# Tuning a minibinder against a helix-turn-helix protein

The target is a helix-turn-helix domain-containing protein from Nitrobacteraceae.

Target sequence: MVAAALKTHVVAPEERSSAKGLLDLLAEAGGGGIGQVKLVFEPILGRKSAVVVPEGLVDVIKDLAGLIEGSRQISLFADDPEVTPEQASDLLGISRPTVVQRIKQGDLNARMVGAHHRIRMSDLIAFRQNEAEKTKTEFEARSKAARFAVANTVIEGGHVLPETEELMNEWVRGEIDDDELIEQGLKRFGPGA

Starting binder sequence: LERLLRRIERAAERDDPKAVKYAIFYAALGFENVEGVSEREIEEFKRRVAEIAERLLRRRRRR

Predicted starting complex, target first:
Amino acid sequence: MVAAALKTHVVAPEERSSAKGLLDLLAEAGGGGIGQVKLVFEPILGRKSAVVVPEGLVDVIKDLAGLIEGSRQISLFADDPEVTPEQASDLLGISRPTVVQRIKQGDLNARMVGAHHRIRMSDLIAFRQNEAEKTKTEFEARSKAARFAVANTVIEGGHVLPETEELMNEWVRGEIDDDELIEQGLKRFGPGA
Amino acid sequence: LERLLRRIERAAERDDPKAVKYAIFYAALGFENVEGVSEREIEEFKRRVAEIAERLLRRRRRR
């Protein structure tokens, strides 16, 4: 069941502090590989109880504590559940119509259940990773091009004006596209300007 | 300047979508008070680069 397989938790500040404490404790106890540990519960009311936690589960606890320490919100799921476009939009931080548009464009894999899209969590994660890599690659390429332009200007005895540098940085950051860069450059700095 | 202009023209002819053509536009607009280069030469350079940029923009608008 799609909704039941995904759990979302907003991390409170005290939970983040506790997660750090847990990570520190686990580091002290085992160095780099703890193996098994004994987890002791000592409730305010009731009897003290304990369980031996196998190494595999200790590793999961360490991973979760690390995520809690470093995050404002975490999401947990088992297996490879399906989510709705609304759930996907929340997880991706984009609008639901944008999610549907990306599905129609073939960028995000989905299947139909009646009139509704269903998205596998694995496909959502792959989409997010691919989008992040595209953004990084574009930024790096644009940064290299900007540095090349500045270097060539300086070699020829010129210098890049502050206004021109600002426009280049907007383009590098992806705030304007190639056509806007050309148009603004001609408008602001073309012959006779 | 002539060497730089030749680089700009070659890059524009290759129609490389990511890089040198757009950076060329920035380089062309950053030349002021360059030693050994007259104001006339700078203006002519700007004019020629602007022509290249306008040609690129028209080509891209046609898709």

All structures and binding effects described here come from computer prediction rather than experiment.

## 1. E32F + K46I

Binder loop residue E32 rests against target L161, and K46, in the binder's third helix, against target P191. What happens when both become hydrophobic?

The predicted effect is negative, so the starting binder remains the working design. The model cannot place this candidate reliably, leaving no contacts to explain why.

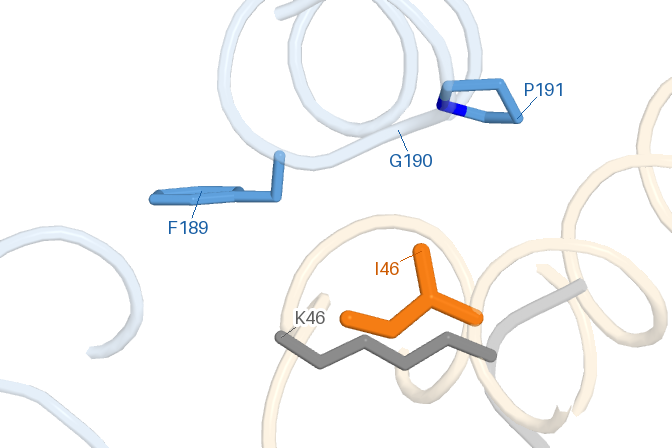
The K46I swap near target F189, G190 and P191, with the old side chain gray, the new one orange and target residues blue. Each close-up shows one of several predicted models, with close polar atoms joined by dashes; only those that persist from model to model count as bonds in the text.

## 2. Y26W + K46R

Y26, in the binder's second helix, has no consistent target contact, while K46 touches P191. How do a larger ring and a different positive side chain fare?

The pair is predicted to be neutral and is set aside. The binder shifts and R46 hydrogen-bonds to the target's F189 backbone, but W26 still finds no lasting partner.

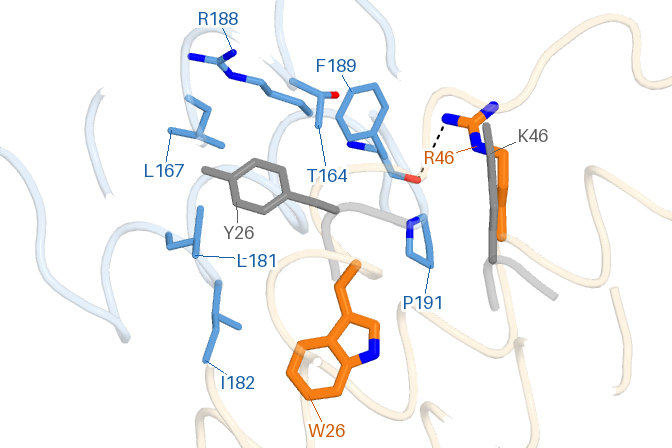
Y26W and K46R beside target T164, L167, L181, I182 and F189.

## 3. Y26L + E32D

Binder Y26 lacks a regular partner, and E32 touches target L161. What does shrinking both do?

The modelled interaction gets stronger, and this becomes the working design. The binder repositions, with L26 nestling among target T164, L167, M168, L181 and F189, and D32 adding a backbone hydrogen bond to target H159. Leucine may fit this greasy pocket where large rings do not, though either swap could contribute.

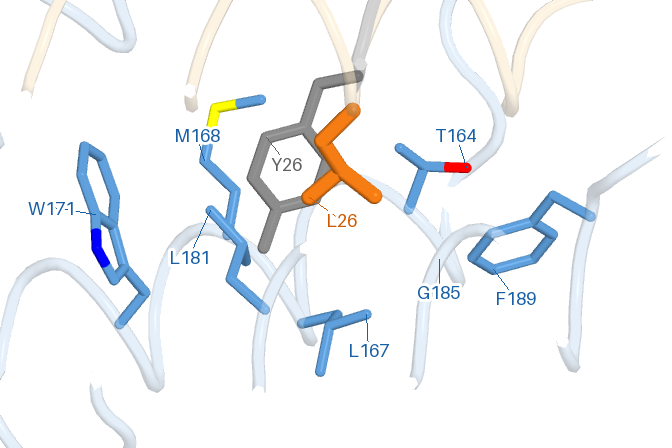
Y26L among target T164, L167, M168, L181 and F189.

## 4. L26K + E35R

Binder L26 fills that pocket, while loop residue E35 grazes target G157. How does positive charge fare at both?

By the model, this candidate is less likely to bind, and it is dropped. No dependable placement emerges. Burying lysine's charge among hydrophobic residues is a plausible cost, but E35R is not tested separately.

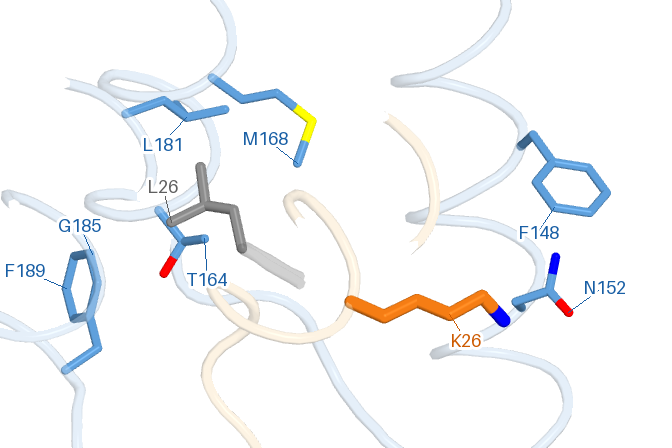
L26K laid onto the earlier design's pose, near target T164, M168, L181 and F189.

## 5. V20Q + F31I

The binder's second-helix V20 touches target A145 and F148, and loop residue F31 touches target T153. What follows from making one polar and the other smaller?

The swaps are predicted to be beneficial, and both are kept. Q20 retains A145, and I31 retains T153. Nearby, binder V34 reaches target G158 and E35 forms a backbone hydrogen bond with G157. Although hydrogen bonds elsewhere disappear, the loop may now sit more comfortably.

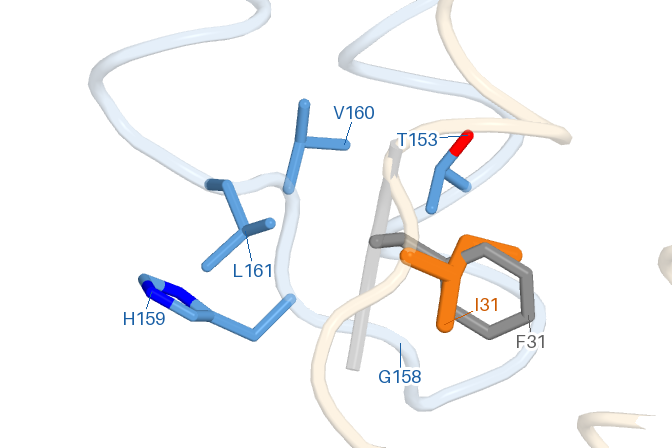
F31I beside target T153, G158, H159, V160 and L161.

## 6. V34T + R47Q

Binder V34 lies against target G157 and G158, and third-helix R47 against target P191. What do neutral polar replacements do?

The modelled interaction gets weaker, so neither is kept. Both new residues hold the same partners, and the contacts offer no clear explanation.

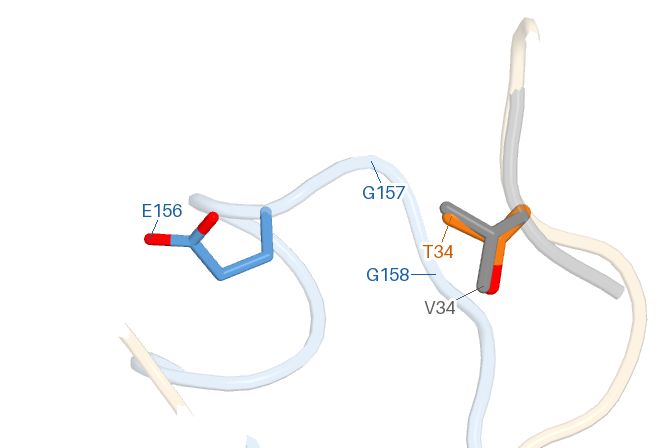
V34T next to target E156, G157 and G158.

## 7. A19P + A23V

In the binder's second helix, A19 touches target R142 and W171, while A23 touches A145 and W171. How does enlarging both alanines play out?

The predicted effect is negative, and the alanines stay. V23 additionally reaches target A146, M168 and L181, but P19 only brushes W171, and the binder loop loses its backbone bond to G157. Extra bulk at 23 may disturb how the helix sits.

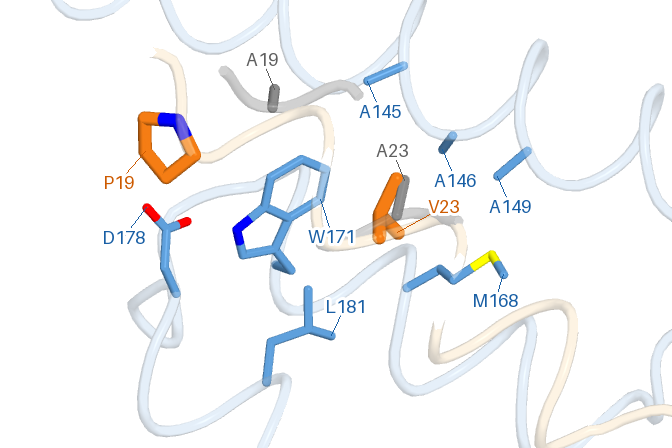
A23V and A19P near target A145, A146, M168, W171 and L181.

## 8. R3N + A27W

The binder's first-helix R3 forms a salt bridge with target E156, and second-helix A27 touches target A149. What comes of trading a charge away while adding a ring?

This candidate is predicted to be deleterious and is discarded. W27 spreads onto target V150, V160 and M168, but N3 scarcely reaches E156, and binder E43 loses target P191 and G192. The missing salt bridge, crowding by tryptophan or both could be responsible.

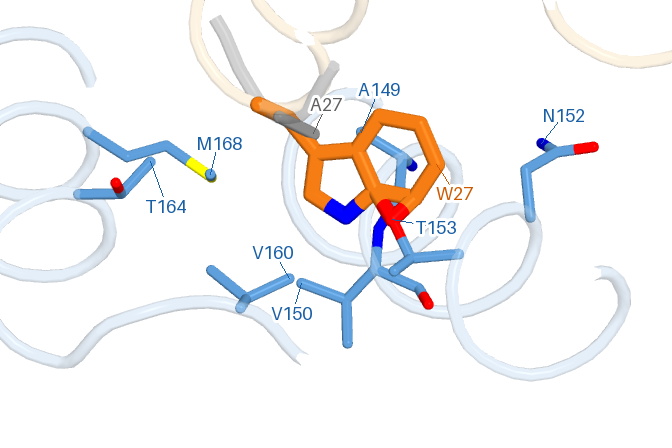
A27W among target A149, V150, V160 and M168.

## 9. A19P + D32T

Binder A19 touches target R142 and W171. D32 lies against target H159 and L161, bonding backbone to backbone with H159. How does proline fare with threonine as its companion?

The model finds binding more likely, making this the working design. P19 covers target A141, R142, A145 and W171, while T32 preserves its predecessor's contacts. Proline suits the start of a helix and may seat better with alanine still at 23, though D32T could also supply the gain.

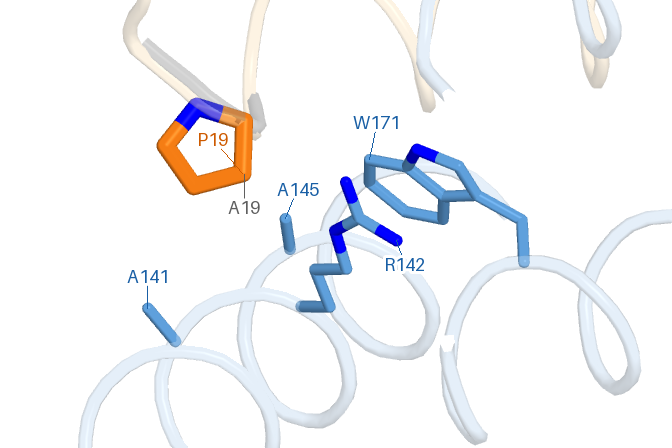
A19P against target A141, R142, A145 and W171.

## 10. R47W + R61G

In the binder's third helix, R47 touches target P191 and R61 forms a salt bridge with target E183. What does replacing both arginines do?

The predicted effect is neutral, leaving the working design unchanged. W47 keeps P191. G61 has no persistent contact, but binder R62 takes over the E183 bridge, perhaps compensating.

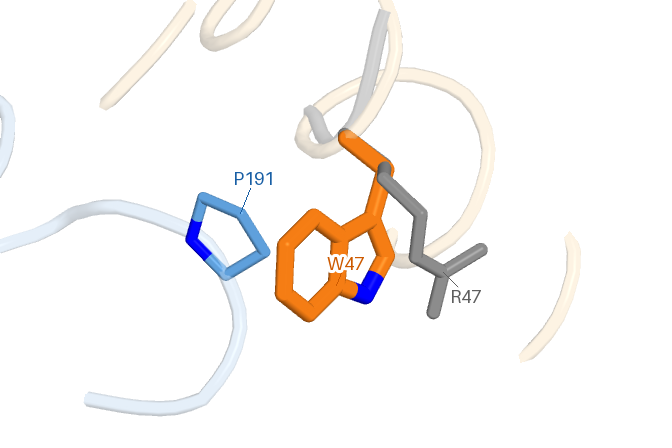
R47W beside target P191.

## 11. L26I + R60V

Binder L26 contacts target T164, L167, M168 and L181, while third-helix R60 pairs with target D179. How do isoleucine and valine compare?

The modelled interaction weakens, and the candidate is dropped. I26 gains target I182 but gives up T164 and L167, and V60 cannot form a salt bridge. Poorer pocket fit and lost charge pairing are both plausible causes.

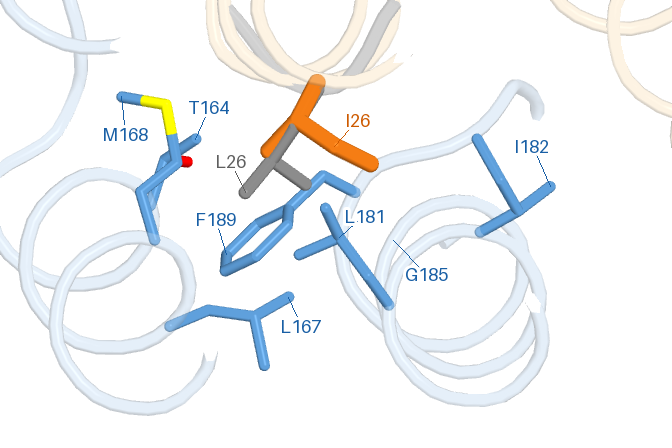
L26I among target T164, L167, M168, L181 and I182.

## 12. A23L + L29F

On the binder's second helix, A23 meets target A145 and W171, and L29 meets target G185 and L186. What is the effect of larger hydrophobic residues?

They are predicted to be strongly deleterious, and neither is kept. L23 adds target A146, M168 and L181, and F29 adds F189 and G190, yet binder P19 loses A141, R142 and A145. As with valine, bulk at 23 may lever the helix's start away.

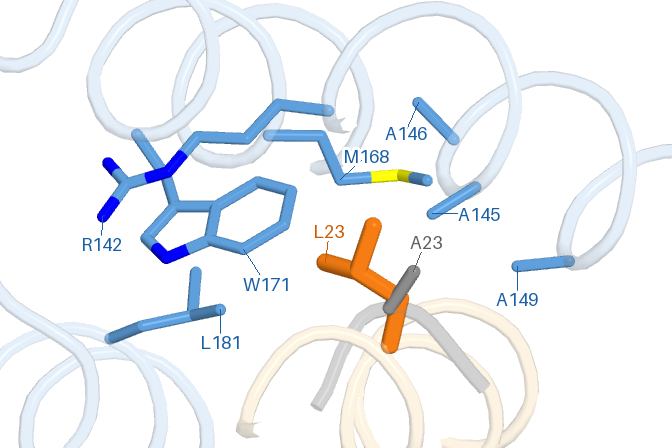
A23L near target A145, A146, M168, W171 and L181.

## 13. L29V + G30L

Binder L29 touches target G185 and L186, and G30 makes a backbone hydrogen bond with target L161. What happens when bulk moves along by one position?

By the model, binding becomes far less likely, so the working design stands. V29 exchanges its partners for target F189. L30 touches target T164 but loses the backbone bond, while binder L26 and P19 shed contacts. Glycine may permit a close approach that leucine blocks, though L29V could share the blame.

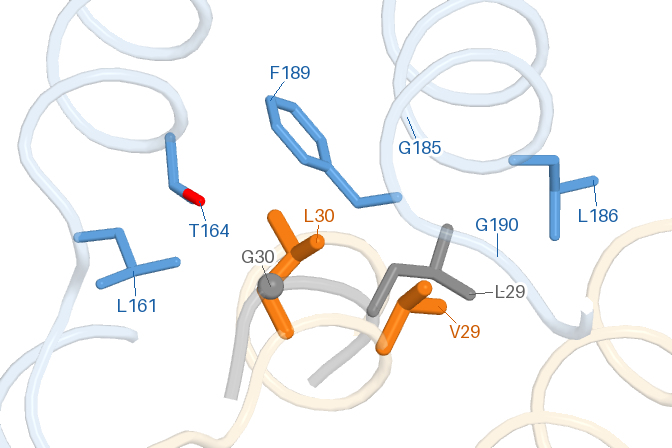
G30L and L29V near target L161, T164, G185, L186 and F189.

## 14. L29F + E43R

Binder L29 rests on target G185 and L186. Third-helix E43 touches target P191 and hydrogen-bonds to the G192 backbone. How does phenylalanine fare alongside a charge reversal?

The predicted effect is negative, and both swaps are dropped. F29 adds target F189, but R43 has no stable partner and binder K46 loses its bond to the F189 backbone. The hold on the target's tail may loosen, although F29 could itself be unfavorable.

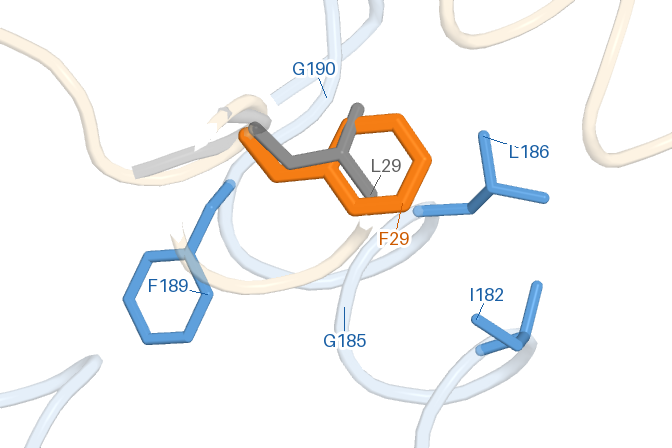
L29F beside target G185, L186, F189 and G190.

## 15. R7L + I24L

The binder's first-helix R7 grazes target N152, and second-helix I24 grazes target A149. What does leucine do at both positions?

The pair is predicted to be beneficial and joins the working design. Both leucines meet target F148, and L24 also settles against A149. Binder Q20 reaches F148 too, and R3 hydrogen-bonds to N152. Jointly covering the aromatic ring probably helps.

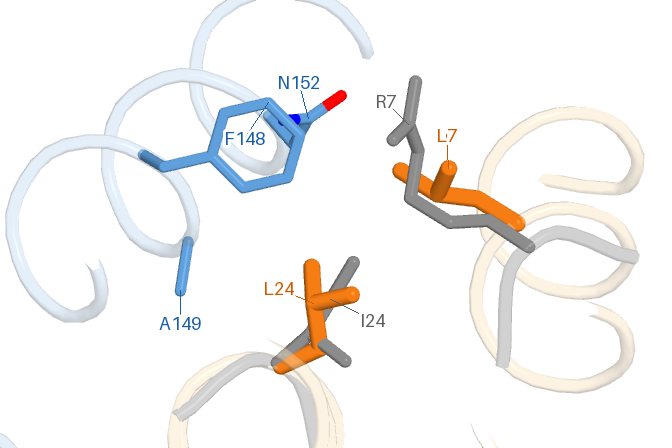
I24L and R7L around target F148, A149 and N152.

## 16. E35K + L57M

Binder E35 touches target G157 and bonds to its backbone, while third-helix L57 lies against target D179 and I182. What do lysine and methionine change?

The modelled interaction stays about the same, and neither swap is adopted. Both keep the same partners, although binder R61 loses its bridge to target E183. The bond at 35 uses only backbone atoms, which may explain the tolerance.

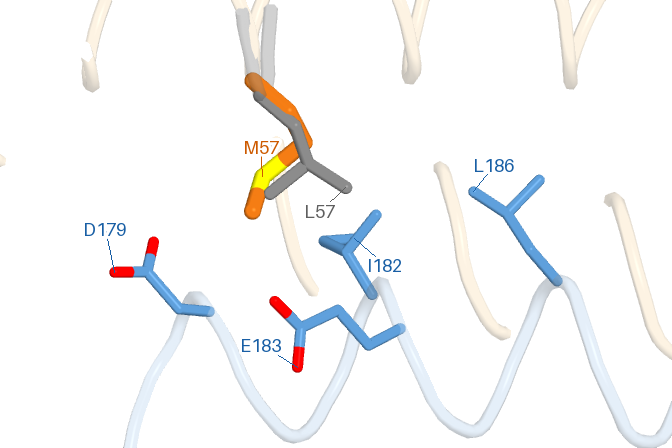
L57M near target D179, I182, E183 and L186.

## What the predictions favor

The best design is candidate 15, carrying R7L + A19P + V20Q + I24L + Y26L + F31I + E32T. Its interface is confidently modelled, and it is predicted to be far more likely to bind than the starting binder.

Final sequence: LERLLRLIERAAERDDPKPQKYALFLAALGITNVEGVSEREIEEFKRRVAEIAERLLRRRRRR

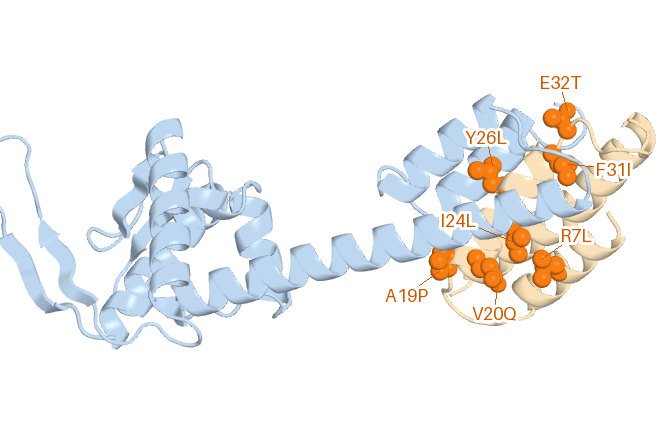
The final complex, with the target pale blue, the binder pale orange and side chains that differ from the start as orange spheres.

Because swaps come in pairs, single-position preferences are inferences. The predictions favor a closely fitted second helix: leucine at binder 26 in the target's T164, L167, M168, L181 and F189 pocket, proline at 19 and alanine at 23 near W171, and leucine at 29 against G185 and L186. Leucines at binder 7 and 24 cover target F148.

Binder G30, T32 and E35 make backbone bonds along the target's G157 to L161 loop. At the edges, the predictions favor keeping binder R3 and R60 opposite target E156 and D179, and binder E43 by target G192.

They discourage extra bulk at binder 23, 27 and 30, and replacing leucine at 26 or 29. On this target, a side chain that touches more residues often comes with lost contacts elsewhere.